Mutations in a nanobody modelled against a 6-phosphogluconate dehydrogenase domain

The target was a protein from Pseudomonadota containing a 6-phosphogluconate dehydrogenase NADP-binding domain. Its site was a surface of helices, loops and strand residues, with both hydrophobic and charged side chains. Nothing here was measured: the structures were predicted, and each outcome came from comparing the scores of modelled interfaces.

Target sequence: MERIGFIGLGSQGGPMAERIAVAGYPLMLWARRADALAPFLEKGATAAPDIATLGAACDHVGICVVDDAGVAEIVDQLLPAMRPGSRIVIHSTILPDHCVALAERCAERGIAFLDAPVSGGGPAAAAGTLILMCGGAVDVFEAARPVLESFGGLIVRMGDVGAGQRAKIVNNALMAANMGLAHAAMEAGRALDLDGAALRDLIKASSGRSFGFEVYARLPTPGAFAHGAPLLRKDLGLLMASLPDDAGAEALSRAAMPFLSVACGD

Starting nanobody sequence: QVQLVESGGGLVQPGGSLRLSCVDSRSVVGNIEHNWYRQAPGKERELVAALLGELGDIYADSVKGRFTISRDNAKNTVYLQMRDLKPEDTAVYYCNLRIYRDDLRDPWGQGTQVTVSS

Computed backbone of the complex, before any changes:
């Protein structure tokens, strides 16, 4: 069995690591805070004293941390210690160009790289039903897939390195735009003197429906979406930065921003 | 096949607390939203709280700051912690899954009664 390292034991990463252990893989963990490790040690996982030790001991290292800076910091410590033929899998949502740059650094040392951002949140992670959008070489994807099946229910290769990140960014930009269109439609209905509750019910049952509309329709106010709105604005920003003069990306942003501005408190 | 079972309702005095539970054994790929709704006598069913997965939580204005939705992944259980209960919170509380697949219907629980009175 491959020796699995996992770094990032937050709301998604913790349950993902638990699923890897339940699948029977040898699991080694590192966490900044030692108390985050205790539940896993009780279940037979081992703790690494530092990231370099984890890198030296593992064939597959999964990373699920908050942002690009955290991923880069961890990879800087892993790469000098990892053996050729090992792999790094990034579950964090980071810039696609950062994935490409990290993969090039990995390749210089014979280390395979896969970006595999996830969708579904902590509950899906715990249930083993996450959606994984993967970017990397086909042989790297297929070698990693058995480990990913510990916590993934739908595992799709989207293309080469960075394609997983690009797919997630596109989906979330569309979600943001759909919420923005829902907001605009309800404002137009008010301007036309339509009953707001009846209009929500009509659209939810009609061809104008979307996942974004259904979420929007349940909000008492746009401000009730204060947690999700910054996340969607971030991903929309990543799309816009990736395609600065693209008419489609601009159309998505134009649709999304009136709602996102209000939901974020701008 | 898969069923949602609510529990934890009861009679409580104003200002009191209750924690509702909903056991969910469903294994469905993708995003699943766990919702709590309530229905008072003679009124329409209304959303109380929702777990939106990675997009966070939402709450009805009437319960924001008093109610908290959460999930214990190890027990496949969704909770609604209700604090500072008021007579207007009296209702049958239902849990519900929103499953974003066209081939599946969203399941509902049978409901649990919460009564807030002196």
């Amino acid at each position: 069995m491959e020796r699995i390292g996992f770094i990032g034991l937050g709301s998604q990463g913790g349950p993902m690591a638990e699923r890897i252990a339940v699948a029977g893989y040898p699991l080694m963990l590192w966490a900044r805070r030692a108390d985050a490790l205790a539940p896993f040690l009780e279940k037979g996982a081992t703790a690494a004293p530092d990231i370099a030790t984890l890198g030296a001991a593992c064939d597959h290292v999964g990373i699920c941390v908050v942002d690009d800076a955290g991923v880069a910091e961890i990879v800087d410590q892993l790469l000098p210690a990892m053996r050729p033929g090992s792999r790094i899998v990034i579950h964090s949502t980071i810039l696609p160009d950062h994935c490409v740059a990290l993969a090039e650094r990995c390749a210089e040392r014979g280390i395979a790289f896969l970006d595999a951002p996830v969708s579904g949140g902590g509950p899906a992670a715990a249930a083993g039903t996450l959606i994984l959008m993967c970017g990397g070489a086909v042989d790297v994807f297929e070698a990693a897939r058995p480990v990913l099946e510990s916590f993934g229910g739908l595992i799709v290769r989207m293309g080469d390195v960075g394609a997983g990140q690009r797919a997630k960014i596109v989906n979330n930009a569309l979600m943001a735009a759909n919420m923005g269109l829902a907001h605009a439609a309800m404002e137009a209905g008010r301007a036309l003197d339509l009953d707001g509750a009846a209009l929500r019910d009509l659209i939810k049952a009609s061809s104008g429906r979307s996942f974004g509309f259904e979420v929007y329709a349940r909000l008492p106010t746009p401000g009730a979406f204060a947690h999700g709105a910054p996340l969607l604005r971030k991903d929309l920003g990543l799309l816009m930065a990736s395609l600065p003069d693209d008419a489609g990306a601009e159309a998505l942003s134009r649709a999304a921003m009136p709602f996102l501005s209000v939901a974020c408190g701008d | 096949q898969v069923q949602l079972v609510e529990s934890g309702g009861g009679l409580v005095q104003p200002g009191g607390s209750l924690r509702l539970s909903c056991v969910d054994s469903r294994s469905v790929v993708g995003n699943i939203e766990h919702n709590w709704y309530r229905q008072a006598p003679g009124k329409e069913r209304e959303l109380v709280a929702a777990l939106l997965g990675e997009l966070g939580d939402i709450y009805a204005d009437s319960v924001k700051g008093r109610f908290t939705i959460s999930r214990d992944n190890a027990k496949n259980t969704v909770y609604l912690q209700m604090r500072d209960l008021k007579p207007e919170d009296t209702a049958v509380y239902y849990c519900n899954l929103r499953i974003y697949r066209d081939d599946l219907r969203d399941p509902w629980g049978q409901g649990t009664q919460v009564t807030v009175s002196s």

Residues were numbered sequentially along each chain, not by an antibody scheme. At the start, the nanobody's CDR1 loop reached the target's Thr129, Gly153 and Arg218, CDR2 lay against the stretch from Arg218 to Leu232, and CDR3 met Phe211 and Glu214. Each variant was made from the working design, the best so far, and compared with it. All mutations were in the nanobody.

The first variant was Ile58→Thr in CDR2, where isoleucine had rested on the target's Arg218, Leu219 and Ala224. It was inferior by the score. The complex could not be modelled with confidence, but the smaller, more polar threonine probably covered this patch less well.

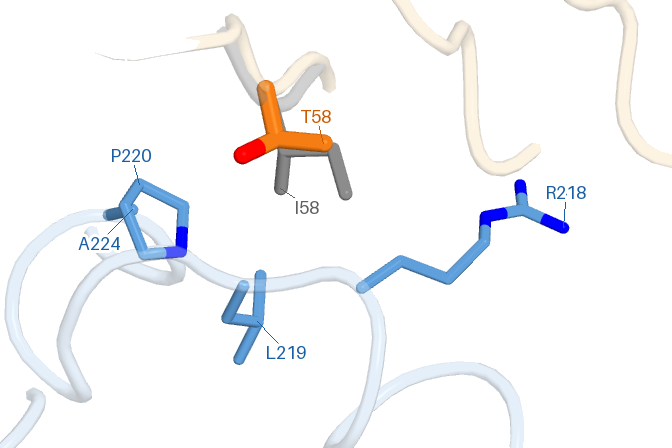
Ile58→Thr beside target Arg218, Leu219, Pro220 and Ala224, with the old side chain gray, the new one orange and target residues blue. Dashes in these pictures mark polar contacts in a single prediction; only those that persist from model to model count as bonds in the text.

Next came Glu33→Met/Tyr100→Phe. Glu33 in CDR1 had formed a salt bridge with the target's Arg218, and Tyr100 in CDR3 had lain against its Phe211. The pair proved superior and became the working design. Met33 spread across the target's Phe211, Glu214, Val215 and Arg218, while Phe100 touched Phe211 and Glu214. Burying nonpolar surface, including the carbon stems of charged residues, apparently outweighed the lost salt bridge, though neither mutation could be credited alone.

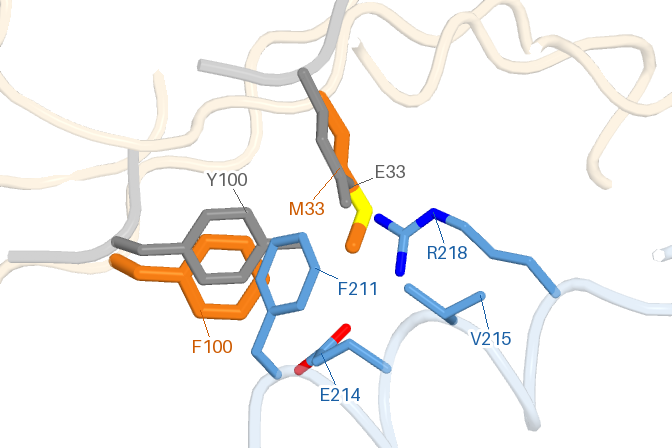
Glu33→Met/Tyr100→Phe with target Phe211, Glu214, Val215 and Arg218.

Leu52→Gln/Leu55→Pro altered CDR2. Leu52 had only grazed the target's Val215 and Arg218, whereas Leu55 had nestled against its Phe225, Gly228 and Leu232. By the score this variant was far inferior, and no reliable pose emerged. Proline lacks the amide hydrogen of other residues and restricts the backbone, and glutamine adds polarity, so either could have unsettled a hydrophobic contact.

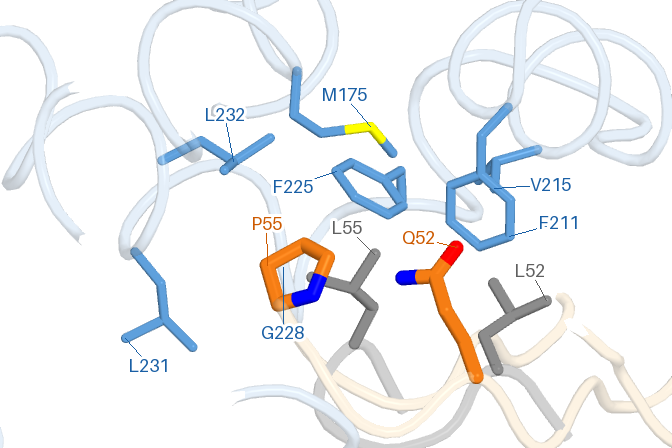
Leu52→Gln/Leu55→Pro near target Met175, Phe211, Val215, Phe225, Gly228, Leu231 and Leu232.

In CDR1, Asn31→Pro replaced a residue that had touched the target's Phe211 and hydrogen-bonded to the backbone of its Gly120. The result was far superior, and the mutation was carried forward. Pro31 kept the Phe211 contact without the hydrogen bond. Its ring may have held the loop in a suitable shape while offering the aromatic side chain a nonpolar face.

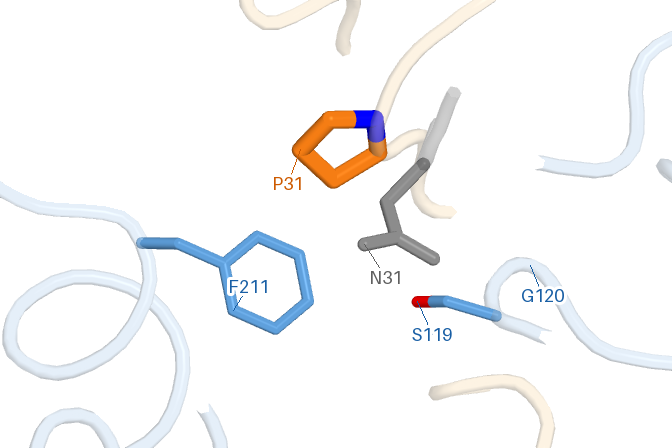
Asn31→Pro with target Ser119, Gly120 and Phe211.

Pro31→Val then exchanged that ring, which lay on the target's Phe211, for a branched side chain. The score placed it far below the working design, a much inferior result. Val31 made no lasting contact, and the neighbouring Ile32 met Phe211 instead. The nanobody's Val28, Val29 and Phe100 lost contacts with the target's Thr129, Gly153 and Phe211, respectively. Since valine is also nonpolar, proline's advantage probably lay in its geometry.

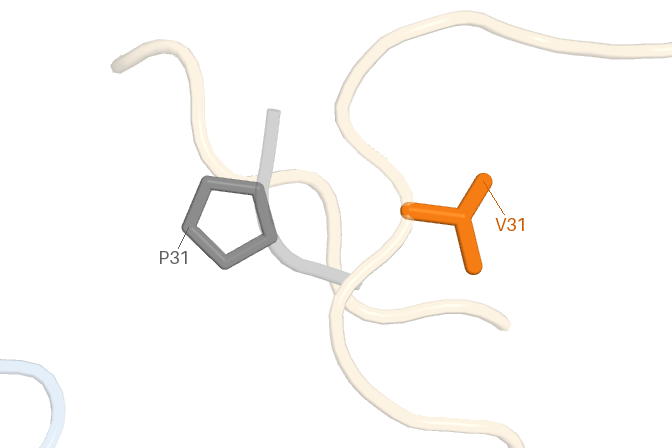
Pro31→Val, with the earlier nanobody superimposed on the variant's pose.

Arg26→Ser/Glu54→Lys changed two charged residues. Arg26 in CDR1 had scarcely reached the target's Ala127. Glu54 in CDR2 had hydrogen-bonded to its Gln12, touched Gly121 and made a backbone hydrogen bond to His227. This variant was far inferior, and its placement was uncertain. Charge reversal near the target's Lys168, the salt-bridge partner of Glu54 in the starting model, was a plausible cause, although the serine could have contributed.

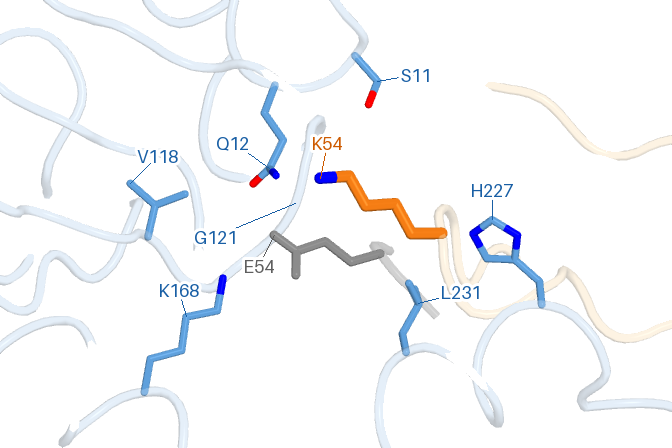
Glu54→Lys, overlaid on the earlier pose, among target Ser11, Gln12, Val118, Gly121, Lys168, His227 and Leu231.

In CDR3, Arg98→Lys/Phe100→Tyr made two conservative exchanges. Arg98 had paired with the target's Glu214, and Phe100 had lain on Phe211 and Glu214. The combination scored as inferior. Lys98 preserved the salt bridge, while Tyr100 left Glu214, touched Ser210 and Phe211, and hydrogen-bonded to the Ser210 backbone. The hydroxyl may have drawn the ring out of position, or lysine may have paired less effectively than arginine.

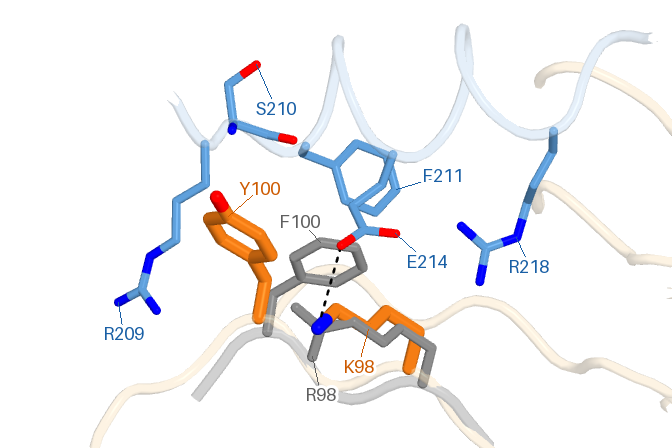
Arg98→Lys/Phe100→Tyr with target Arg209, Ser210, Phe211, Glu214 and Arg218.

Asn35→Tyr replaced a CDR1 residue that had hydrogen-bonded to the target's Arg218. It came out far inferior by the score, without a trustworthy model of the complex. A bulky ring probably did not fit where the small amide had met the arginine.

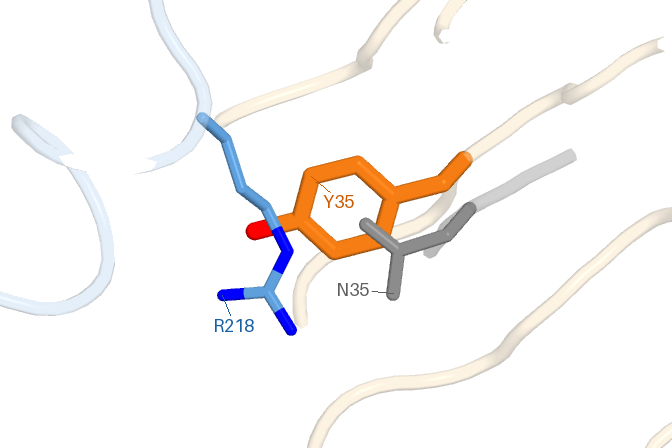
Asn35→Tyr next to target Arg218.

Tyr59→Arg changed a CDR2 residue that had only brushed the target's Pro220. The variant was far inferior, and the prediction settled on no dependable pose. So marginal a contact did not explain the size of the drop.

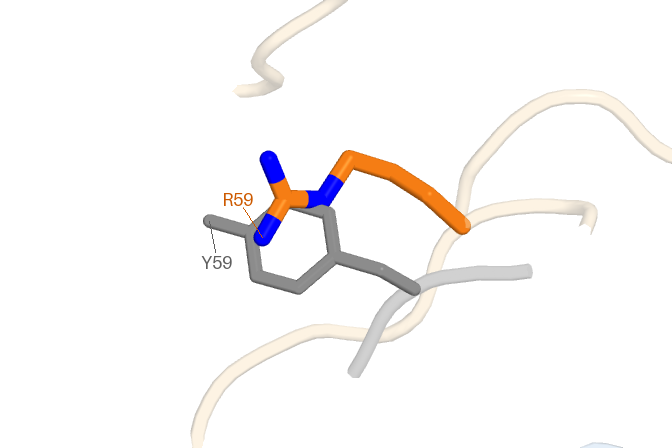
Tyr59→Arg, with no target residue close enough to draw.

Arg105→Pro fell at a CDR3 position with no consistent target contact. The score judged the two designs roughly equal, and arginine stayed. Pro105 did not engage the target either, which likely accounted for the tolerance. Elsewhere, the nanobody's Glu54 traded its bond to His227 for one to the Gly120 backbone, and its Asn73 touched Pro123.

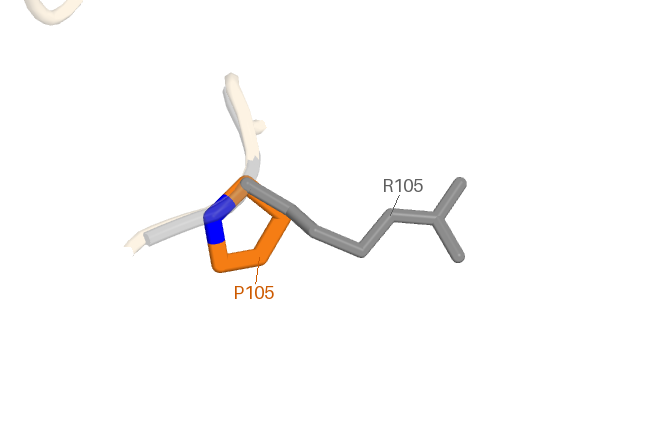
Arg105→Pro, with no target residue within drawing range.

Met33→Leu/Gly56→Arg involved CDR1 and CDR2. Met33 had covered the target's Phe211, Glu214, Val215 and Arg218, while Gly56 had made only glancing contact with its His227. A far inferior score followed, and the binding mode was unresolved. Branched leucine may have fitted less well than flexible methionine, or arginine may have crowded a turn that needed glycine.

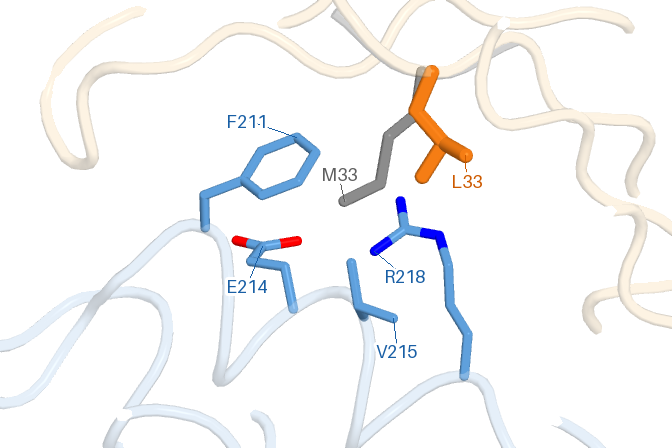
Met33→Leu, overlaid on the earlier pose, with target Phe211, Glu214, Val215 and Arg218.

Leu55→Trp enlarged a CDR2 residue that had contacted the target's Phe225, Gly228 and Leu232, with a backbone hydrogen bond to Gly228. This was superior by the score and became the working design. Trp55 gave up Gly228 but reached Asn172, Met175, Phe211 and Leu231 as well as Phe225 and Leu232. The indole seemed to fill a largely hydrophobic pocket that leucine had only partly occupied. Next door, the nanobody's Glu54 lost its bond to His227 and gained hydrogen bonds to the target's Ser119 and Gly120 backbone.

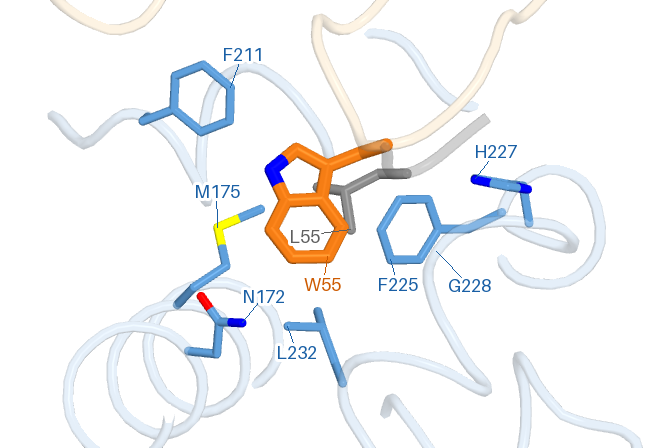
Leu55→Trp among target Asn172, Met175, Phe211, Phe225, His227, Gly228 and Leu232.

Met33→Glu/Phe100→Tyr restored the starting residues at two positions that had shared the target's Phe211 and Glu214, with Met33 also covering Val215 and Arg218. The reversion was far inferior. Glu33 regained its salt bridge to Arg218 but lost the broad packing. Tyr100 kept the contacts of phenylalanine and added a hydrogen bond to Arg218. Once again, polar bonds appeared to be a poor exchange for nonpolar coverage of this helix.

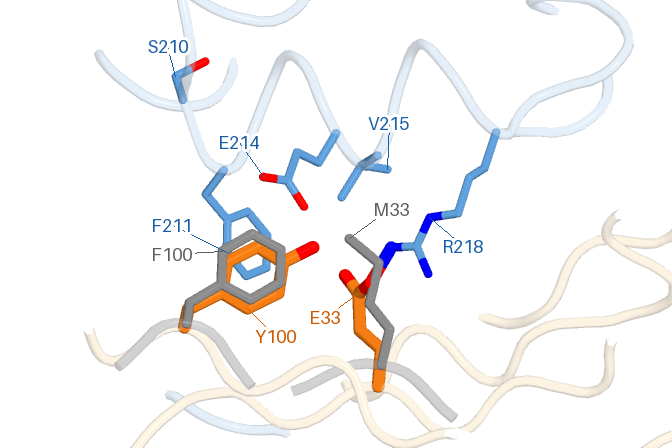
Met33→Glu/Phe100→Tyr with target Ser210, Phe211, Glu214, Val215 and Arg218.

Tyr59→Arg was tried again, now alongside Trp55, with the tyrosine still at the fringe of the target's Pro220. This time the score was about level, and tyrosine was retained. Arg59 likewise only skimmed Pro220. Trp55 may have anchored the pose enough to tolerate the change, or the earlier drop may have reflected an unstable prediction.

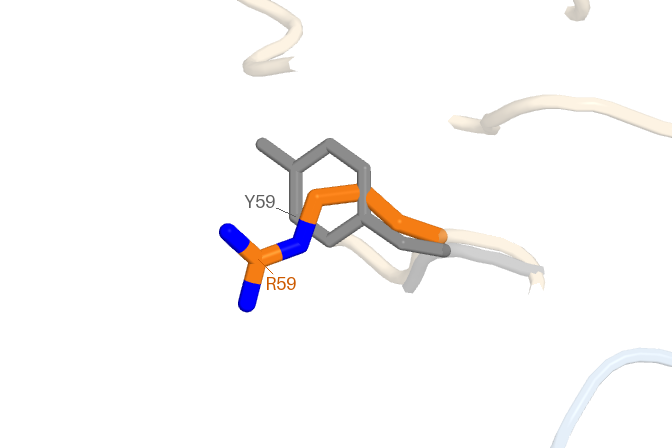
Tyr59→Arg in the Trp55 design, with no target residue near enough to show.

Val29→Pro/Arg98→Ile affected separate parts of the site. Val29 in CDR1 had rested on the target's Thr129 and Gly153, and Arg98 in CDR3 had formed the salt bridge with its Glu214. By the score, the pair was far inferior. Pro29 kept only Gly153, and Ile98 touched Glu214 but could not balance its charge. New contacts from the nanobody's Phe100 to Arg209 and Ser210, and a salt bridge from its Asp106 to Arg209, evidently did not compensate. Either loss could have been responsible.

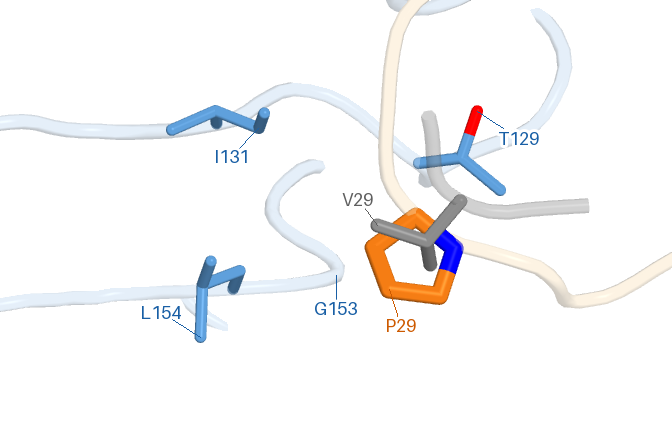
Val29→Pro with target Thr129, Ile131, Gly153 and Leu154.

Phe100→Leu removed the CDR3 ring that had lain against the target's Phe211 and Glu214. It ranked as inferior. Leu100 touched the same residues, and the nanobody's Val29 gained a contact with Ile131, so the contacts alone did not explain the decline. A flat aromatic ring may simply have matched Phe211 better.

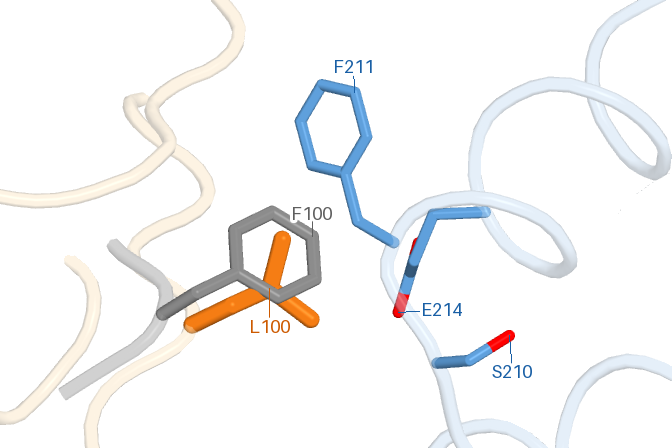
Phe100→Leu with target Ser210, Phe211 and Glu214.

Ile58→His changed the CDR2 residue that by then leaned only on the target's Arg218. The score showed it to be far inferior. His58 still touched Arg218 and added a hydrogen bond to its backbone. However, the nanobody's Glu54 lost its bond to Ser119, and its Arg98 came close to the like charge of the target's Arg209. The polar ring may have shifted the whole pose. As with threonine, the position seemed to prefer an aliphatic side chain.

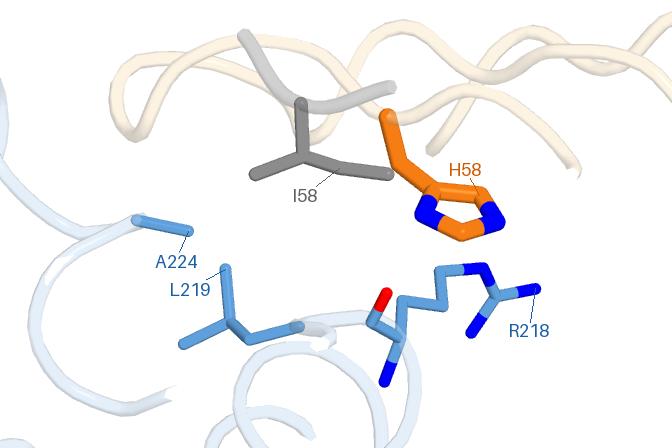
Ile58→His with target Arg218, Leu219 and Ala224.

The best design overall carried Asn31→Pro/Glu33→Met/Leu55→Trp/Tyr100→Phe. It was far superior to the start by the score, and its interface was predicted with confidence.

Final nanobody sequence: QVQLVESGGGLVQPGGSLRLSCVDSRSVVGPIMHNWYRQAPGKERELVAALLGEWGDIYADSVKGRFTISRDNAKNTVYLQMRDLKPEDTAVYYCNLRIFRDDLRDPWGQGTQVTVSS

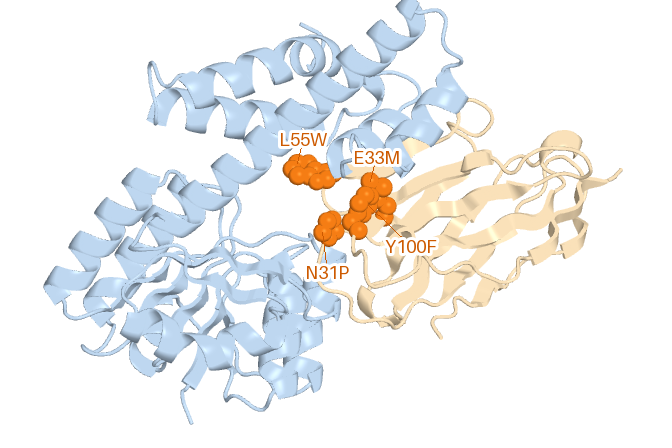
The final complex, with the target pale blue, the nanobody pale orange and side chains that differ from the start as orange spheres.

For this target, the predictions favored a nonpolar cluster around its Phe211. The nanobody supplied a rigid proline at 31, methionine at 33 along the helix from Phe211 to Arg218, phenylalanine at 100, and tryptophan at 55 in the pocket lined by Met175, Phe225, Leu231 and Leu232. Single mutations supported positions 31, 55 and 100, whereas Met33 was only tested in pairs.

Around that cluster, the favored models kept the nanobody's small polar Asn35 and aliphatic Ile58 against the target's Arg218, and Val29 against Thr129 and Gly153. Acidic Glu54 bonded to the target's Ser119 and Gly120, and basic Arg98 paired with its Glu214. The evidence for positions 29, 54 and 98 also came only from paired mutations.

The predictions disfavored valine at nanobody position 31, a bulky ring at 35, polar residues at 58 and leucine at 100, as well as combinations containing glutamate at 33, lysine at 54 or proline at 55. An added hydrogen bond or salt bridge did not by itself improve predicted binding, and the designs that fared best fitted the target's hydrophobic surface closely.